The target is a DUF2849 domain-containing protein from Paracoccaceae.

Target sequence: MSRKFIPGVISANDLREGHVVYMNDAGRWVLRLSDAAYLDDPVIAEMWLSIANAQTDRVVGAYLAPATLGPNGPEPAHFREAFRASGPSIEIPGS

Starting nanobody, numbered sequentially along the chain: QVQLQESGGGLVQAGGSLRLSCAASGTFFDGSLTGWYRQAPGKEREFVAAILGDRITGYADSVKGRFTISRDNAKNTVYLQMNSLKPEDTAVYYCAVVMNPDGGKKWSAYWGQGTQVTVSS

Structure prediction before any mutation:
Amino acid sequence: MSRKFIPGVISANDLREGHVVYMNDAGRWVLRLSDAAYLDDPVIAEMWLSIANAQTDRVVGAYLAPATLGPNGPEPAHFREAFRASGPSIEIPGS
Amino acid sequence: QVQLQESGGGLVQAGGSLRLSCAASGTFFDGSLTGWYRQAPGKEREFVAAILGDRITGYADSVKGRFTISRDNAKNTVYLQMNSLKPEDTAVYYCAVVMNPDGGKKWSAYWGQGTQVTVSS
Repeated sequence: MSRKFIPGVISANDLREGHVVYMNDAGRWVLRLSDAAYLDDPVIAEMWLSIANAQTDRVVGAYLAPATLGPNGPEPAHFREAFRASGPSIEIPGS
Repeated sequence: QVQLQESGGGLVQAGGSLRLSCAASGTFFDGSLTGWYRQAPGKEREFVAAILGDRITGYADSVKGRFTISRDNAKNTVYLQMNSLKPEDTAVYYCAVVMNPDGGKKWSAYWGQGTQVTVSS
């Protein structure tokens, strides 16, 4: 009986440029969600997240962003992560 | 296949130090992610520290400033230097290595048998 871990990818923002980045299988920061490492084990995810959080001179705000694994790599699990993946300036109408 | 063997555990008084070692045989790569977890009786396994390659390290808040993880690639060995030990650090400490043996998107964690650390007050 699996209890609640939600698979995902490690996402953060570049410290200097502010854009969204994702961590790949080599522990490097990449621009596209589909190139990110998909993490479906809570032990492995916690280890990688600790490594991401240690890079305070490269990125800010590292977290495990929920994702599903599609045919071309990780995909957003819900609308907020889709907004992050699609670019820096998406305004919601009525704001 | 990788096999991991922890050593260096034992009984120590509060305020003391121990150095744990995790020696790997088989395929243990310079770029691998390795780390330490611990488990006290009746508690869930708890993250302690991780190291990527031999340089980038991460720590649980409960051990920051007291524990140091390091790696000697020539010896295929990861170390955990534990200083200023407290009774709350009493646990079985497990080494883990994370590898992607199939080259795909699936990662696996490989564990040692653990080494007991007991800190008396």

All structures and effects on binding described here are inferred by computation, not observed in experiments.

The first variant changes G to A at position 58, in CDR2 of the binder, and is predicted to strengthen binding. Glycine only grazes the target's S50 and I51, whereas the alanine methyl group rests against both, probably filling a small gap beside this helix. Neighbouring contacts also shift: binder R55 gains a hydrogen bond to the backbone of target A26, while binder Y37 loses one to the backbone of target V43. This variant becomes the reference.

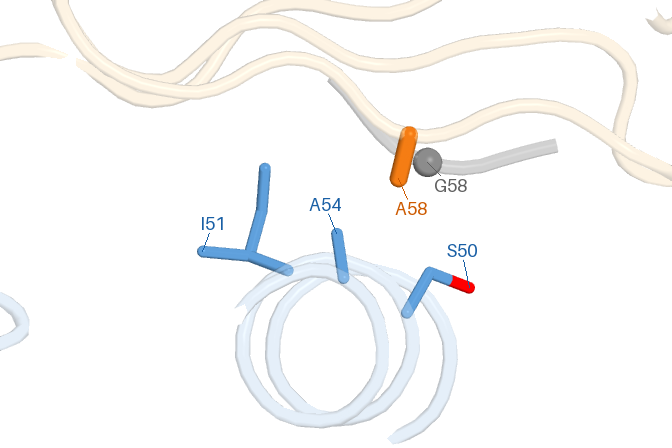
G to A at position 58 beside target S50, I51 and A54, with the old side chain gray, the new one orange and target residues blue. Here and below, any dashes link polar atoms that lie close in one sampled model; the text goes by what most predictions agree on, which may be fewer bonds.

Substituting G to D at position 35, A to V at 50, L to H at 52 and V to Y at 98 gives a variant that scores far below the reference. It cannot be placed reliably on the target, so its contacts are unknown. The original residues lie against or near the target's hydrophobic I44, M47, W48 and I51. Added bulk and charge may be hard to accommodate there, but no single substitution can be blamed.

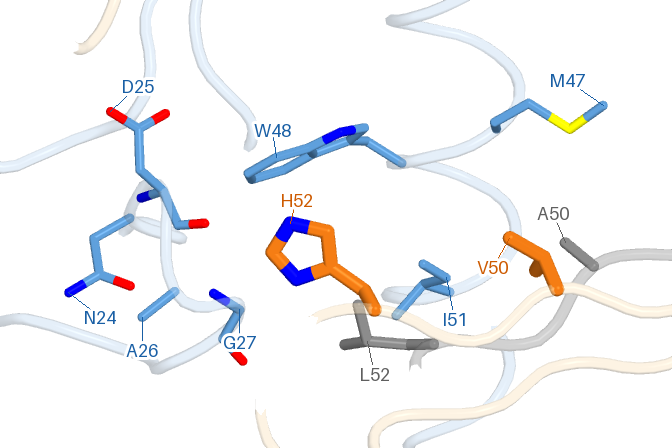
L to H at position 52 and A to V at 50, with target D25, M47, W48 and I51.

The next variant combines L to W at position 33, I to M at 56, A to G at 58 and A to R at 109, and is predicted to bind worse. Binder W33 keeps the leucine's contacts and adds a hydrogen bond to the backbone of target D25, while binder R109 leaves target I44 and forms a salt bridge with target D41. However, binder L52 loses its hold on target W48 and I51, and the methyl group at 58 is gone. The new polar bonds apparently do not repay the lost packing.

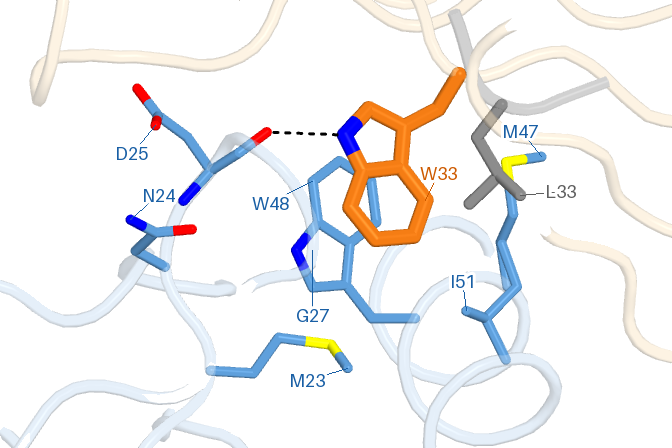
L to W at position 33, near target D25, G27, M47, W48 and I51.

Changing K to R at position 106, in CDR3, leaves predicted binding about the same. Neither side chain holds a persistent contact with the target in these models, and the positive charge is preserved.

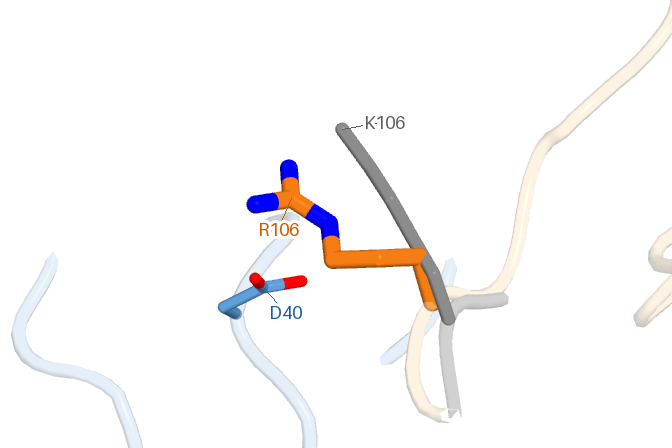
K to R at position 106, with target D40.

A variant carrying A to Y at position 50, V to Y at 98, S to W at 108 and A to I at 109 is predicted to bind far worse. No dependable model of the complex emerges. Each substitution enlarges a small residue close to the target's I44, M47 or I51, so crowding is a plausible cause. Both variants with tyrosine at 98 also enlarge position 50, and these effects cannot be separated.

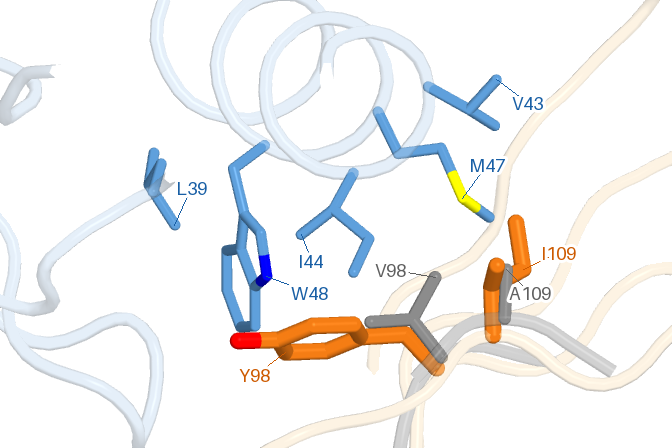
V to Y at position 98 and A to I at 109, near target V43, I44, M47 and W48.

With W to H at position 107, in CDR3, the variant scores level with the reference. The tryptophan lies against the target's D25, I44 and W48. Histidine gives up W48, but reaches target A37 and hydrogen-bonds to D25. A smaller, more polar ring thus seems an even trade at this partly acidic site, and the reference is unchanged.

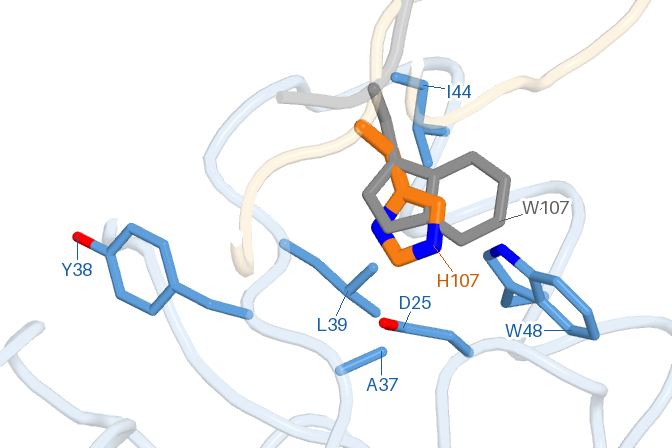
W to H at position 107, with target D25, A37, I44 and W48.

Together, L to P at position 52, A to L at 96, S to N at 108 and A to Y at 109 are predicted to weaken binding. Binder P52 still meets target W48 and I51, binder L96 settles against target M47, and binder Y109 adds a hydrogen bond to target D41. Meanwhile, framework residue Y37 loses its packing against target V43 and E46. The larger side chains may displace that face, or proline may strain CDR2.

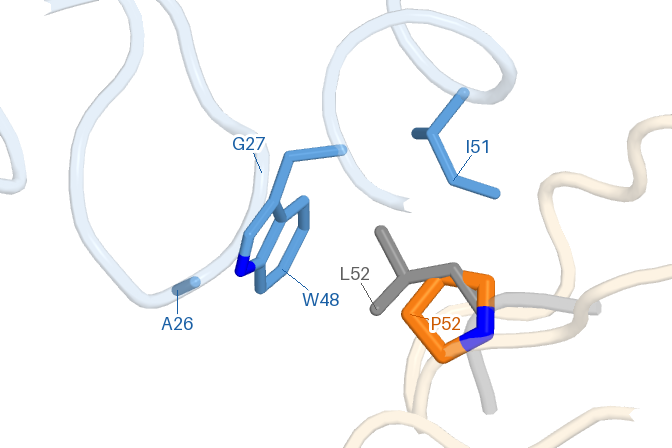
L to P at position 52, beside target A26, G27, W48 and I51.

On its own, A to V at position 109 makes no appreciable difference to predicted binding. Alanine contacts the target's I44, and valine extends to the adjacent V43. This CDR3 position evidently has room for a somewhat larger aliphatic group, although the added contact brings no net gain and valine is not adopted.

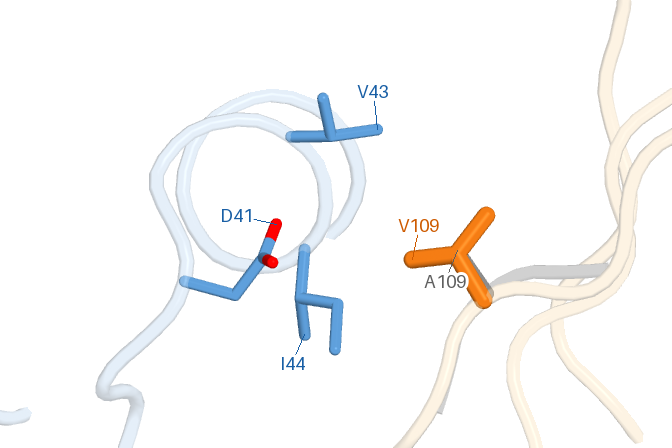
A to V at position 109, with target D41, V43 and I44.

The variant with W to V at position 107 scores below the reference. Valine still touches the target's D25 and I44 but falls short of W48, which also loses contact with binder L52. Histidine likewise missed W48 without a penalty, but it offered a ring and a hydrogen bond to D25. Valine supplies neither, which may explain the difference.

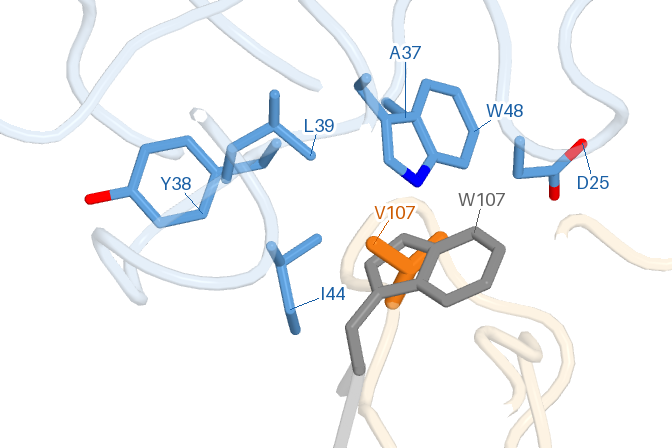
W to V at position 107, with target D25, I44 and W48.

Combining L to H at position 33, I to M at 51, R to F at 55 and N to H at 100 is predicted to weaken binding. In CDR1, H33 bonds to the backbone of target D25 and stays against target W48, but abandons target M47 and I51. Binder F55 lacks the arginine's hydrogen bond to target A26, though it also removes a positive charge from beside target R28. Binder positions 51 and 100 make little contact before or after, so reduced hydrophobic cover at 33 is one possible cause.

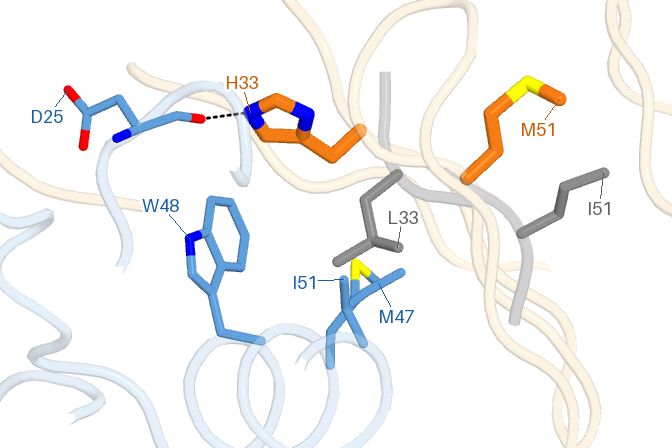
L to H at position 33 and I to M at 51, with target D25, M47, W48 and I51.

The substitutions T to V at position 34, I to H at 56, V to M at 98 and A to V at 109 yield a design predicted to bind worse. Binder H56 retains target I51 but loses target Q55, and binder M98 retains target I44 but loses target M47. Position 34 remains marginal to the interface. Since valine at 109 was neutral alone, suspicion falls on the polar ring at 56 or the longer chain at 98.

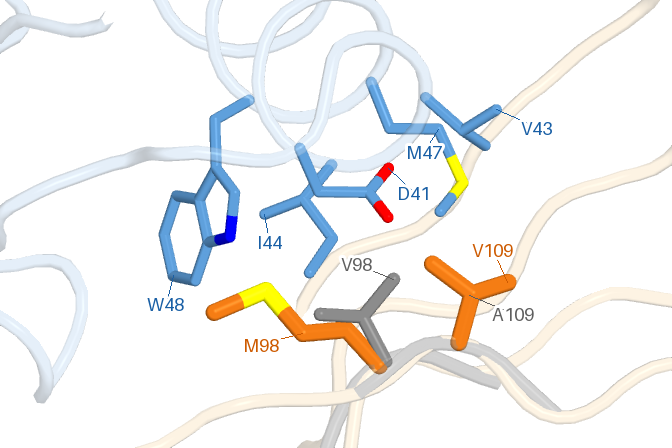
V to M at position 98 and A to V at 109, near target V43, I44, M47 and W48.

When the only change is V to A at position 98, the variant scores on a par with the reference. Alanine keeps the contact with target I44 and gives up target M47, which therefore seems dispensable for this CDR3 residue. The position tolerates shrinking, whereas the variants that enlarged it, always with other substitutions, scored lower. Valine stays.

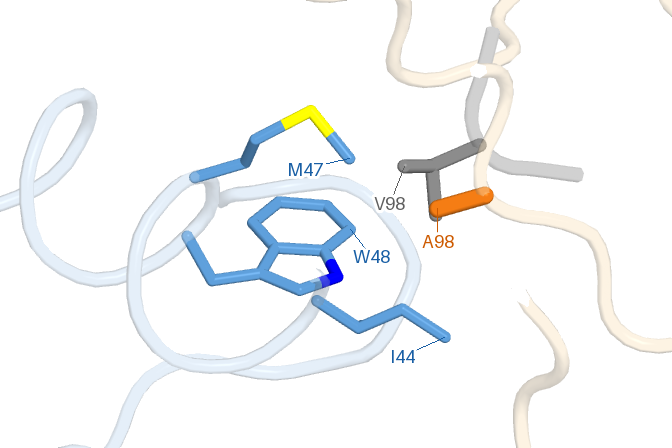
V to A at position 98, with target I44, M47 and W48.

A variant with I to L at position 56, W to Y at 107, S to A at 108 and A to L at 109 scores above the reference. Binder L56 keeps target I51 and exchanges target Q55 for G27. Binder Y107 moves off target D25 and I44 to lie against A37, L39 and W48. Binder L109 spans target V43 and I44, while A108, like the serine, only brushes I44. Broader coverage of nonpolar surface may explain the gain, though no substitution is tested alone. All four enter the new reference.

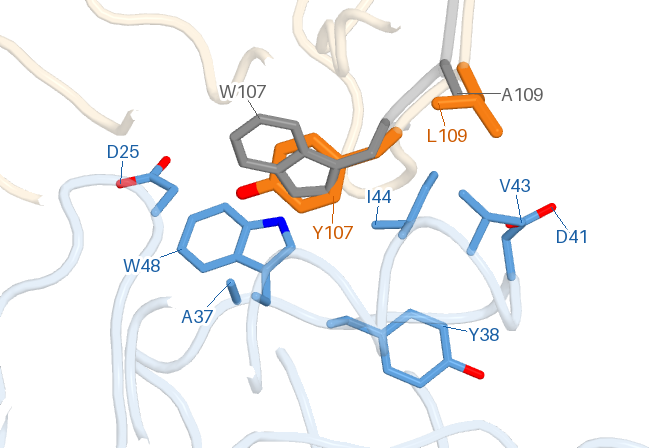
W to Y at position 107 and A to L at 109, with target D25, A37, V43, I44 and W48.

Replacing L with D at position 52, in CDR2, is predicted to weaken binding. Leucine nestles among the target's A26, W48 and I51, whereas aspartate reaches only I51, and binder L56 also loses target G27. A short, charged side chain is probably a poor match for this hydrophobic patch, where it would shed water without gaining a partner.

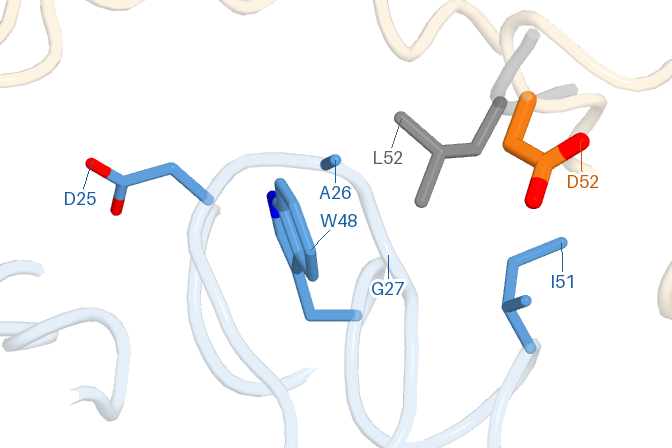
L to D at position 52, among target D25, A26, G27, W48 and I51.

The combination of L to A at position 33, T to S at 34, D to S at 54 and T to P at 57 scores about the same as the reference and is not kept. Binder A33 holds target W48 but not M47 or I51, and the other substituted positions are peripheral. Binder A50 picks up target M47 and binder V98 picks up target W48, perhaps compensating. The leucine's full reach is therefore not essential, which suggests that lost cover alone did not explain the earlier histidine variant.

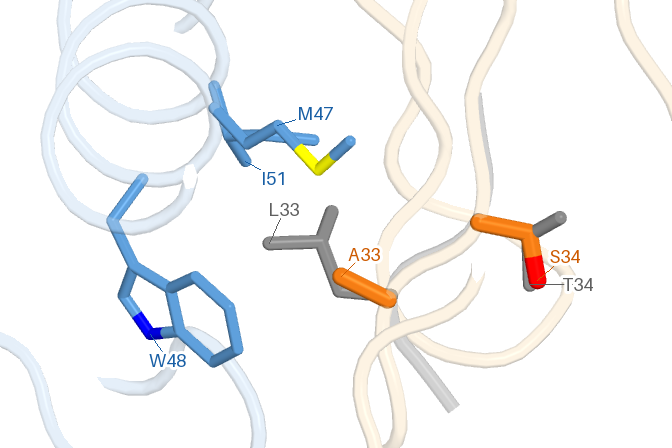
L to A at position 33 and T to S at 34, with target M47, W48 and I51.

With L to E at position 33, T to A at 57, V to A at 98 and Y to H at 107, the design is predicted to bind worse. Binder E33 hydrogen-bonds to the backbone of target W48 but loses target I51 and brings a charge against nonpolar side chains. Binder H107 bonds to target D25 and the backbone of target Y38, while giving up target L39. Binder A98 trades target M47 for W48. Alanine at 98 and histidine at 107 were each neutral in the previous reference, so glutamate is a reasonable but unproven suspect.

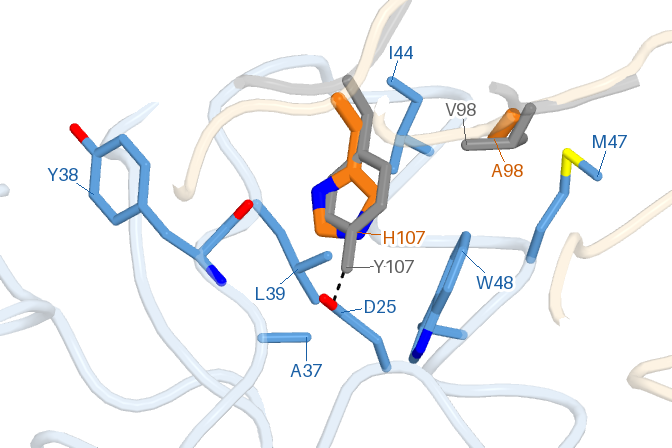
Y to H at position 107 and V to A at 98, with target D25, Y38, L39, I44, M47 and W48.

Making L to I at position 56, T to A at 57, A to G at 58 and K to G at 105 leaves predicted binding essentially unchanged, and the reference stands. Binder I56 returns to target Q55, G58 loosens the contact with target S50 and I51, and G105 no longer reaches target L69. Binder F47 gains target E46 and M47, which may offset these losses. The benefit of alanine at 58 may thus depend on its surroundings.

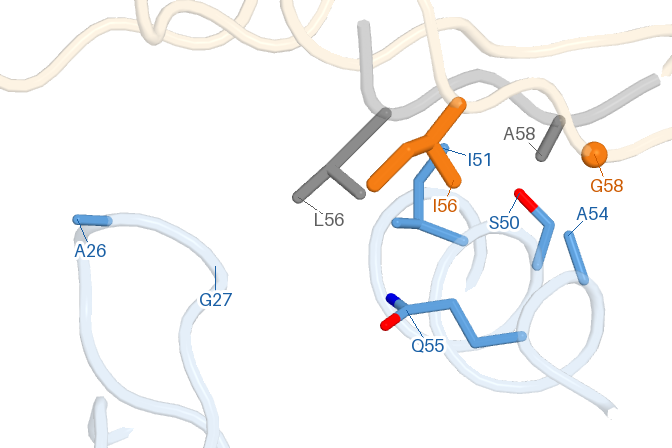
L to I at position 56 and A to G at 58, with target G27, S50, I51 and Q55.

A variant with only D to S at position 54 scores alongside the reference. Neither residue at this CDR2 position engages the target consistently, so removing the charge has little to act on.

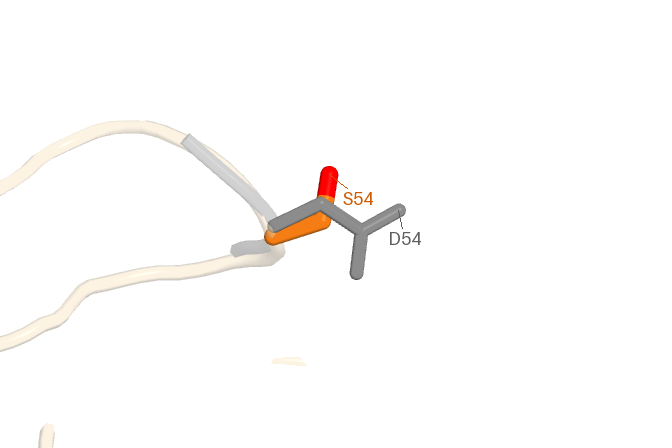
D to S at position 54, with no target residue close enough to be drawn.

The best design is the last reference, which carries G to A at position 58, I to L at 56, W to Y at 107, S to A at 108 and A to L at 109. It scores far above the starting nanobody, and its interface is modelled with confidence.

Final sequence: QVQLQESGGGLVQAGGSLRLSCAASGTFFDGSLTGWYRQAPGKEREFVAAILGDRLTAYADSVKGRFTISRDNAKNTVYLQMNSLKPEDTAVYYCAVVMNPDGGKKYALYWGQGTQVTVSS

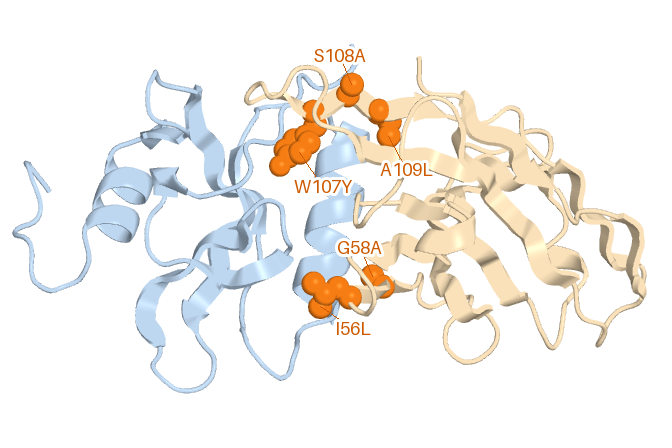
The final complex, with the target pale blue, the binder pale orange and side chains that differ from the start as orange spheres.

Against this target, the predictions favor close nonpolar coverage of the helical face formed by V43, I44, M47, W48 and I51. On the binder, L33 and L52 cover target W48 and I51, with A50, L56 and A58 gathered around I51. Binder V98 and L109 cover target I44, and the framework's Y37 and W111 meet target V43. Position 52 is best left as leucine, position 33 accepts leucine or alanine, positions 50 and 98 are best kept small, and 109 suits an aliphatic residue. Position 107 favors a ring, with tyrosine in the best design.

Polar contacts supplement this core in the final model, where binder Y37 hydrogen-bonds to target E46 and binder K106 forms a salt bridge with target D40, but variants that added polar bonds while losing packing brought no gain. The predictions argue against aspartate at 52 and valine at 107. Less directly, they disfavor charged or bulky residues at 33 and the enlargement of several small interface residues at once.